# Substitutions at the Interface Between a Nanobody and a DUF930 Domain

A positively charged arginine on a strand of the target is the most distinctive feature of this site, because in the starting model the nanobody's third loop approaches it with an arginine of its own. The target is a DUF930 domain-containing protein from Rhizobiaceae, and the sequence shown may be one domain of it. The structures and binding effects described here are computed, not measured, and only experiments could confirm them.

Target sequence: MIRPSRMLSAKVLSDPRSRKARKELALLSPPDQVEQLCGLEAMAQVGMWSETFRPDRIVAYAMADPQTNGNSFLAKGAALHSGRAWYALEFKCDLTEDRKKVVSFEFRVGEAIPREDWAEHNLPDEDTSVAPD

Starting nanobody sequence: QVQLVESGGGLVQAGGSLRLSCAASGYPLILYTVGWFRQAPGKEREGVAAMNGFLGTALYADSVKGRFTISRDKGKNTVYLQMDSLKPEDTATYYCAARGLLSKSDEYDHWGQGTQVTVSS

A model of the two together, with the target as the first chain:
């Protein structure tokens, strides 16, 4: 598990031009706030950590249901989409009591998920029709 | 309610340029993937470009790579498609569409009405 020292999603969301995004997130139910913020942090952390991954989607429940306990979120069976493939992803995420910020994060990017397994996990095929460079 | 409105289409000569805009209302695009799609008469709709609204990263179809550029203005909640070196085969109705970055659905579920692009030789 990689444990970054700097949280990334708060900086993007604190931008004055992200005010509408902050308002929309605040209208979500508490479980949805936790899932959404943690997923955004995961996407940003993978993007910062790797020069080769260009994440464009995360499915927190792809291979197993995530576990939510208060303001802590554990996704042991997540998947991330980068390029033309899906990769196994595990992440753990803790939020502030008001659910506005991620305070700790750790993750691991696993192996590419075999294409023949994508349908079982409800992962979209390359029919999203936009090829990476 | 969420609405996407495309603009900037028109008639242009081959080799020319156009810039399409996708203005979103009720949508904080930073939480969404925005895609540009196109459909020519008698053909299936195809994806052209997409942008991760949170990271600002972009993807392109091979047929437009190096000619088209997707960008955004977070303050205006607008995504752009700059189309350079246009070819007659780029003639189509262009649509923008959005999907939540963490949506449980794999489909784009918000679509604009489209804007026509015609490239003459």
């Amino acid at each position: 598990m990689i444990r970054p020292s700097r949280m990334l999603s708060a900086k993007v969301l604190s931008d004055p031009r992200s005010r509408k995004a902050r308002k929309e997130l605040a209208l979500l139910s508490p479980p949805d706030q936790v899932e959404q913020l943690c997923g955004l942090e995961a996407m940003a952390q993978v993007g910062m950590w790797s020069e080769t991954f260009r994440p464009d989607r995360i499915v927190a429940y792809a291979m197993a249901d995530p576990q939510t306990n208060g303001n802590s979120f554990l996704a042991k069976g997540a998947a991330l989409h980068s390029g033309r493939a899906w990769y196994a992803l595990e992440f753990k995420c803790d939020l502030t009591e008001d659910r506005k910020k991620v305070v700790s994060f750790e993750f691991r990017v696993g192996e590419a998920i075999p294409r023949e397994d994508w349908a079982e996990h409800n992962l979209p095929d390359e029919d999203t029709s936009v090829a990476p460079d | 309610q969420v609405q996407l409105v495309e603009s900037g289409g028109g008639l242009v000569q081959a080799g020319g340029s156009l810039r399409l805009s996708c203005a979103a209302s009720g949508y904080p695009l930073i939480l969404y993937t925005v895609g540009w799609f196109r459909q020519a008469p008698g053909k299936e709709r195809e994806g052209v470009a997409a942008m991760n609204g949170f990271l600002g990263t972009a993807l392109y179809a091979d047929s437009v790579k190096g000619r088209f550029t997707i960008s955004r203005d977070k303050g205006k909640n607008t995504v752009y498609l700059q189309m350079d070196s246009l070819k007659p085969e780029d003639t189509a109705t262009y649509y923008c569409a959005a999907r939540g970055l963490l949506s449980k659905s794999d489909e784009y579920d918000h679509w604009g009405q489209g804007t026509q692009v015609t490239v003459s030789s």

Numbering runs sequentially along each chain as shown. The distinctive arginine is the target's R57, and the binder's R99 lay close to it. Around this pair, the starting binder covered a largely hydrophobic helical surface. From its first loop (CDR1), I30 and L31 met the target's A21. From its second (CDR2), F54 sat among the target's V12, L13 and L40, while L55 covered M43 and A44. The third loop (CDR3) placed L102 against the target's L40 and I58, and K104 against Y61.

## The CDR3 lysine and the target's Y61

Trial 1 combined L55M + K104W. In this model, the pair appeared to leave the binder much worse at binding the target, so the starting design remained the running best. L55 in CDR2 had covered the target's M43 and A44, and K104 in CDR3 had rested against Y61. The variant had no reliable predicted placement, so neither new contact could be read. Tryptophan replaced a positive charge with a bulky aromatic ring, which may have contributed, but the pair does not separate the two effects.

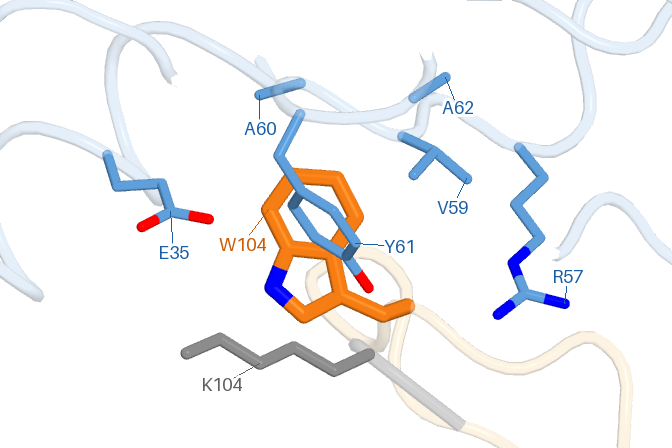
Close-up of K104W from trial 1, laid onto the earlier design's pose, with the old side chain in gray, the new one in orange and target residues including R57, V59 and Y61 in blue. Throughout, dashed lines are the polar contacts of just the one model drawn; the description keeps to bonds found in a majority of the models.

Trial 2 made K104M alone. Versus the running best, it was predicted to bind far worse, and it was not kept. The lysine's contact with the target's Y61 had no dependable replacement in the model. Methionine is also long but carries no charge, so the loss of the positive charge is a plausible reason.

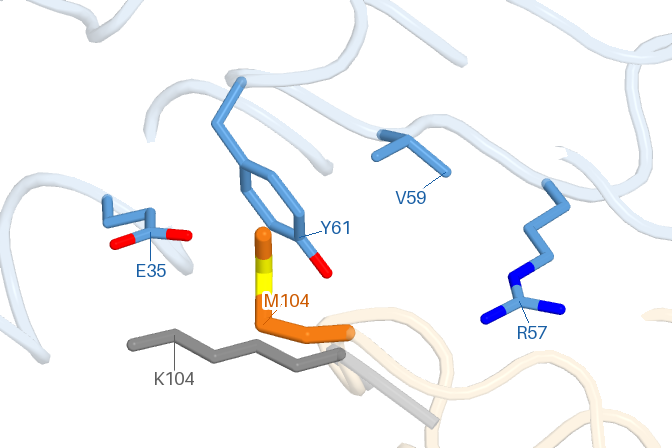
Close-up of K104M, laid onto the earlier design's pose, with the target's E35, R57, V59 and Y61.

Trial 3 placed arginine at the same position, K104R. Checked in silico, it looked like a wash, and the running best stayed as it was. Arginine kept the contact with the target's Y61. It also kept the positive charge, which may be why the exchange was tolerated.

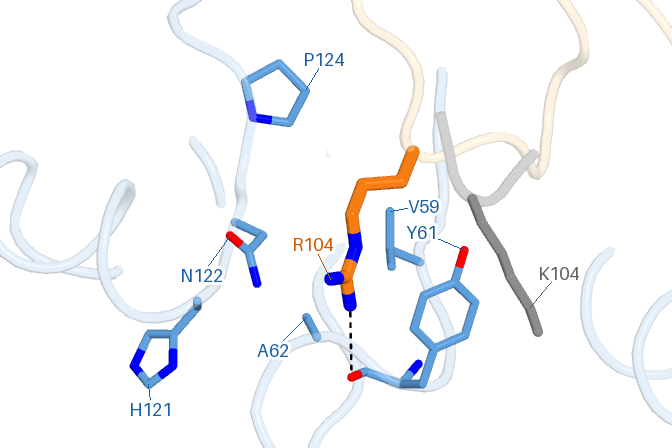
Close-up of K104R in the starting design, with the target's V59, Y61, A62 and H121 among the residues drawn.

Trial 4 made K104Y. Against the target, this was predicted to be strongly unfavorable, and the substitution was dropped. The model gave no trustworthy position for the tyrosine beside the target's Y61. As with methionine, the positive charge was gone, and an added aromatic ring did not appear to compensate.

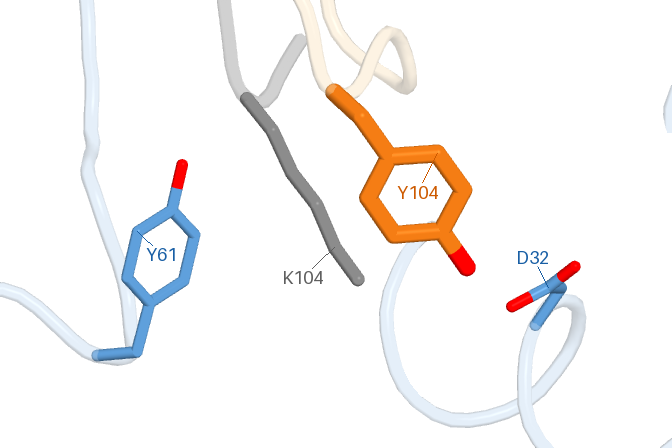
Close-up of K104Y, laid onto the earlier design's pose, with the target's D32 and Y61.

## The CDR2 edge and the CDR1 tip

Trial 5 moved to CDR2 with T57V. After this substitution, the binder was predicted to show a large loss in affinity relative to the running best, which was left unchanged. T57 had made no lasting contact with the target, and the valine variant could not be placed with confidence. Valine lacks threonine's polar hydroxyl, but the contacts do not explain so large an effect.

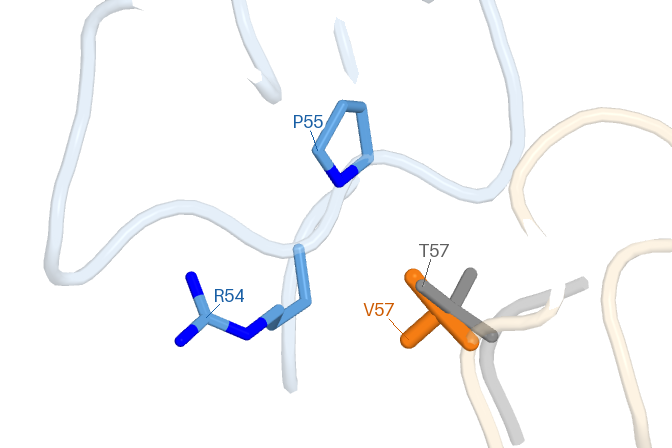
Close-up of T57V, with the target's R54 and P55.

Trial 6 joined two CDR1 substitutions, I30L + Y32D. With both made in this binder, predicted binding went down sharply, and neither was carried forward. I30 had lain against the target's S18 and A21, whereas Y32 had no stable contact. The second change exchanged an aromatic ring for a negative charge, which may have been disruptive. The trial alone could not show which substitution mattered.

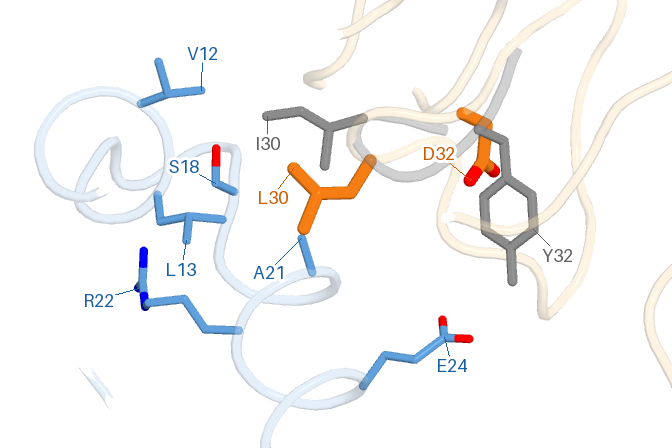
Close-up of I30L + Y32D, laid onto the earlier design's pose, with the target's V12, S18, A21 and E24 among the residues drawn.

Trial 7 paired L31Y in CDR1 with S103W in CDR3. In this model, the pair appeared to leave the binder much worse at binding the target, and the running best stood. L31 had nestled against the target's A21, E24 and L25, while S103 had only grazed R57 and Y61. Both replacements were larger and aromatic, so crowding is possible, though the model offered no firm pose and the effects cannot be divided.

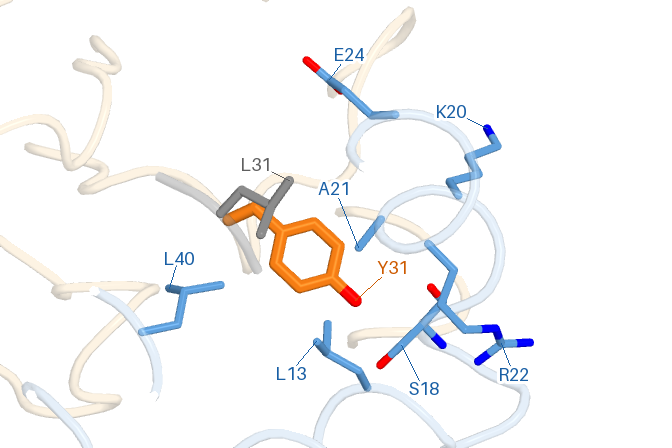
Close-up of L31Y from trial 7, laid onto the earlier design's pose, with the target's L13, A21, E24 and L40 among the residues drawn.

Trial 8 made I30L by itself. Versus the running best, it was predicted to bind better, and it became the new running best. Leucine kept the contacts with the target's S18 and A21 and added one with V12. Its differently shaped hydrophobic side chain may have suited this patch better. Elsewhere, the binder's F37 gained contact with T128, and R99 exchanged its contact with R57 for a salt bridge with E126, while L59 lost P132. The result also suggests that I30L was not, by itself, the fault in trial 6.

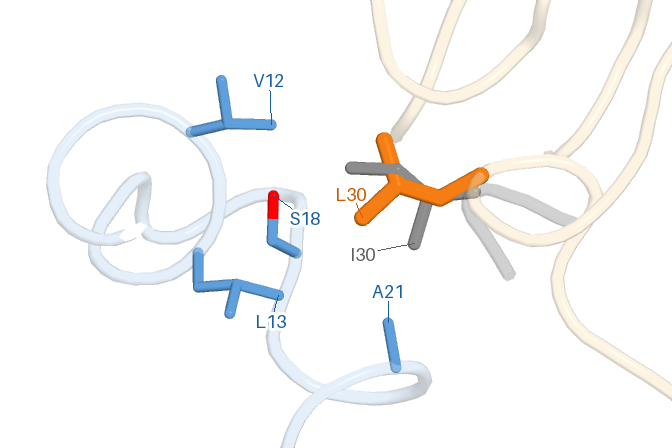
Close-up of I30L, with the target's V12, L13, S18 and A21.

## CDR3 around the strand, and the floor of CDR2

Trial 9 repeated K104R in the new running best. Checked in silico, it looked like a major binder downgrade, and K104 was retained. Here the lysine touched the target's V59, Y61 and N122, and its side chain hydrogen-bonded to the backbone of A62 and H121. The arginine had no dependable pose. Charge was preserved, so charge alone cannot account for the loss; arginine's larger head group may not have suited these closer contacts.

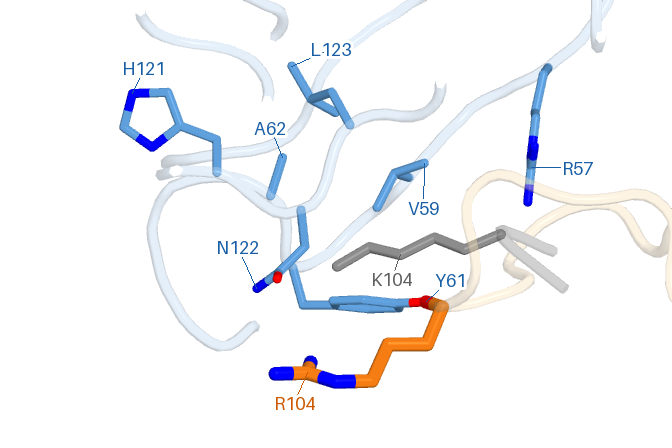
Close-up of K104R in the design carrying I30L, with the target's V59, Y61, A62, H121 and N122 among the residues drawn.

Trial 10 made D106G, also in CDR3. Against the target, the prediction was strongly unfavorable, and D106 was kept. The aspartate had no steady contact in the running best, and the glycine variant gave no clear pose. The substitution removed both a side chain and a negative charge, but the contacts do not show why that mattered.

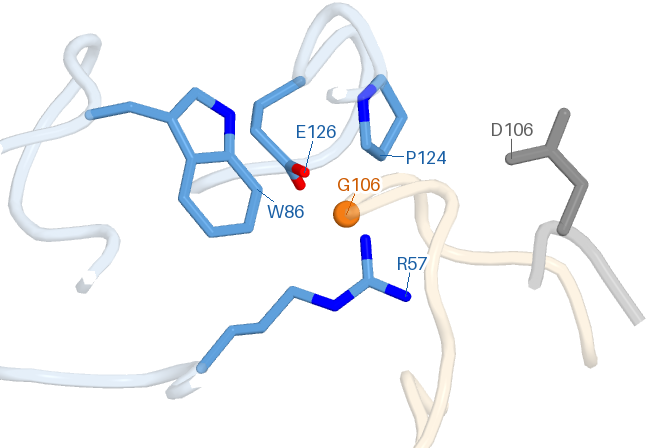
Close-up of D106G, laid onto the earlier design's pose, with the target's R57, W86, P124 and E126.

Trial 11 turned to CDR2 with N52H. After it, the binder was predicted to show a large loss in affinity relative to the running best, which remained in place. The side chain of N52 had hydrogen-bonded to the backbone of the target's P55, and no such bond could be confidently modelled for histidine. Histidine is polar too, but its ring is bulkier and may have fitted poorly.

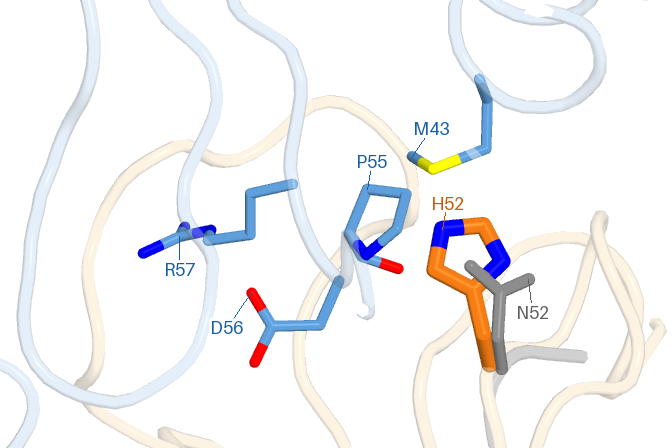
Close-up of N52H, laid onto the earlier design's pose, with the target's M43, P55, D56 and R57.

Trial 12 made L55S. With this substitution in the binder, predicted binding went down sharply, and leucine was retained. L55 had covered the target's hydrophobic M43 and A44. Serine is small and polar, so it probably could not replace that contact, and the variant had no convincing pose.

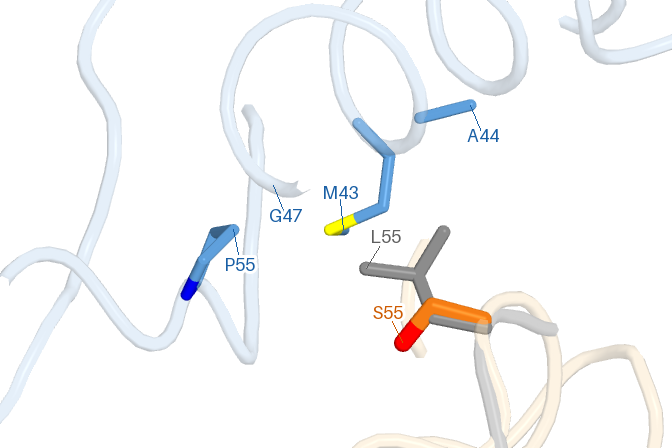
Close-up of L55S, laid onto the earlier design's pose, with the target's M43, A44, G47 and P55.

Trial 13 combined R99I + G100R in CDR3. In this model, the pair appeared to leave the binder much better at binding the target, and both substitutions entered the running best. R99 had been near the like-charged R57 while bridging to E126; I99 instead lay against R57 and V130. The backbone of G100 had hydrogen-bonded to R57, whereas R100 bonded to Q36. Relief of the like charge may have helped, but the binder also shifted, and the two contributions were not separated. Binder residues T33 and L59 gained contacts with V130 and P132, respectively; A50 exchanged V130 for P132, and F37 lost T128.

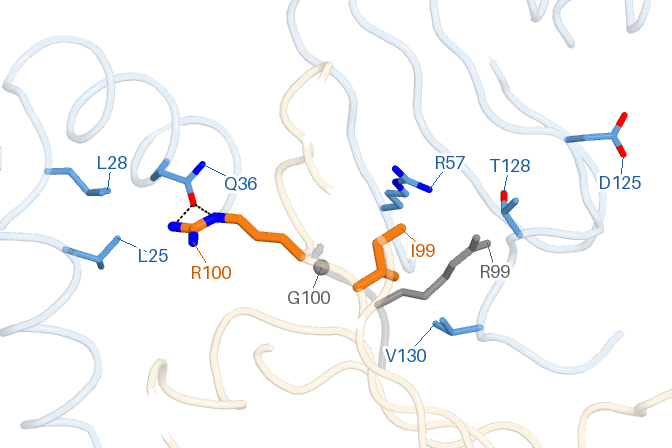
Close-up of R99I + G100R, with the target's Q36, R57, T128 and V130 among the residues drawn.

## The hydrophobic helix face, P55 and D32

Trial 14 combined L31R + I99E. Versus the running best, the pair was predicted to bind far worse, and it was discarded. L31 had been seated against the target's A21, L25 and L40, and I99 against R57 and V130. Two hydrophobic side chains became charged, a likely poor match for the nonpolar neighbors, although E99 might have been expected to attract R57. The model gave no settled pose and no way to apportion the loss.

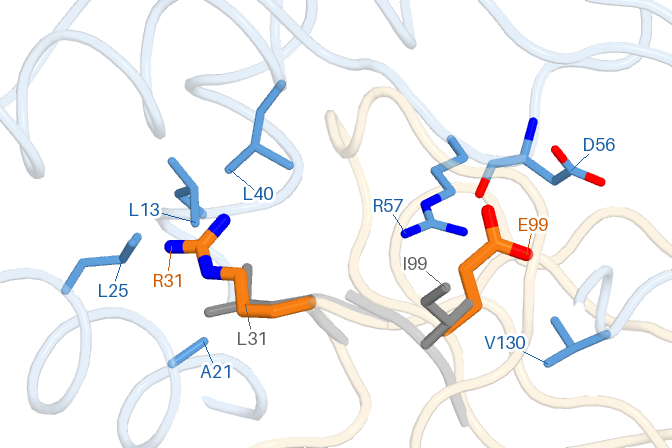
Close-up of L31R + I99E, laid onto the earlier design's pose, with the target's A21, L25, L40 and R57 among the residues drawn.

Trial 15 changed the first of those positions alone, as L31Q. Checked in silico, it looked like a major binder downgrade, and L31 stayed. Glutamine is uncharged but polar, so it was probably a poor substitute for leucine against the target's A21, L25 and L40. Again, no reliable pose emerged.

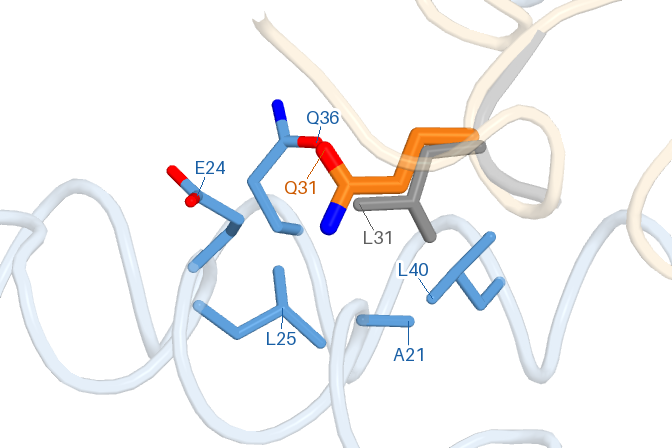
Close-up of L31Q, laid onto the earlier design's pose, with the target's A21, E24, L25, Q36 and L40.

Trial 16 made N52Q. Against the target, this was predicted to be strongly unfavorable, and N52 was retained. The longer glutamine lost the hydrogen bond to the backbone of the target's P55 and lay against M43 instead. Its extra length may have prevented it from taking asparagine's place. The binder also shifted, with T33 and I99 losing V130 and L59 losing P132.

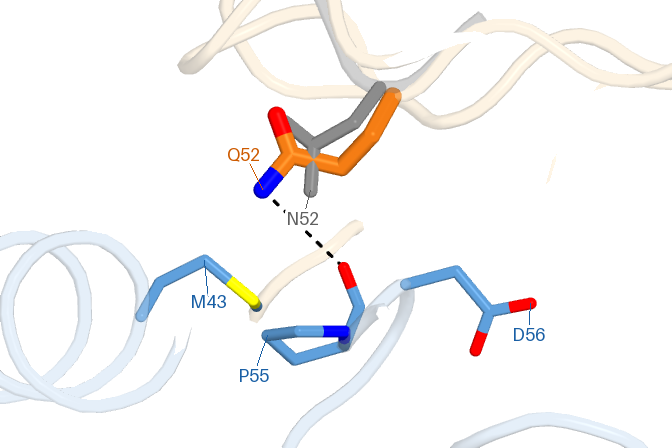
Close-up of N52Q, with the target's M43, P55 and D56.

Trial 17 returned to K104R, now in the design carrying I30L, R99I and G100R. After this substitution, the binder was predicted to show a gain in affinity over the running best, and it was carried forward. In this setting K104 had formed a salt bridge with the target's D32; R104 kept that bridge and added contact with Q36. Arginine's larger charged group may have allowed both. The binder's D109 gained a salt bridge with R57, S103 reached V59 and F37 regained T128, while Y27, T33 and A50 lost contacts with E24, V130 and P132, respectively.

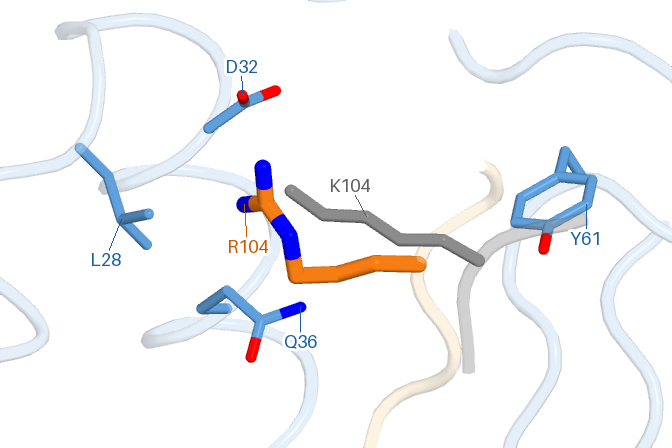
Close-up of K104R in the design carrying I30L, R99I and G100R, with the target's L28, D32, Q36 and Y61.

## The overall best design and what the target favors

The design from trial 17 was the overall best, predicted to bind far better than the starting nanobody. It carried I30L, R99I, G100R and K104R, and its interface was modelled with confidence.

Final nanobody sequence: QVQLVESGGGLVQAGGSLRLSCAASGYPLLLYTVGWFRQAPGKEREGVAAMNGFLGTALYADSVKGRFTISRDKGKNTVYLQMDSLKPEDTATYYCAAIRLLSRSDEYDHWGQGTQVTVSS

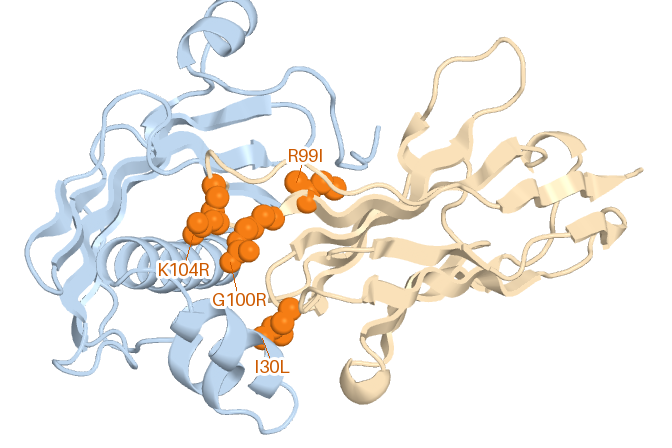
The whole final complex, with the target in pale blue, the binder in pale orange and the side chains that differ from the start as orange spheres.

The predictions favor a binder that meets the target's helices with hydrophobic side chains. Leucine at position 30 was preferred to isoleucine beside V12, S18 and A21. L31 and L55 should stay hydrophobic: glutamine and serine, respectively, failed there alone, whereas L31Y, L31R and L55M were tested only in pairs. F54 and L102 also cover the helices but were never varied.

N52 is best kept, since both larger polar replacements were predicted to be far worse near P55. Around R57, the combination of I99 and R100 was favored, though neither was tested alone, and I99E failed only alongside L31R.

Position 104 favors a positive charge; uncharged methionine and tyrosine each failed alone. The choice between lysine and arginine depended on the surrounding pose: arginine was neutral at first, far worse after I30L, and better once the CDR3 pair was present and D32 was within reach. A substitution rejected in one design may therefore merit another test after the pose changes.

Finally, T57 and D106 are best left alone. Their replacements were predicted to be costly even though neither residue held a steady contact in the design being changed, a reminder that contacts alone do not reveal every sensitive position.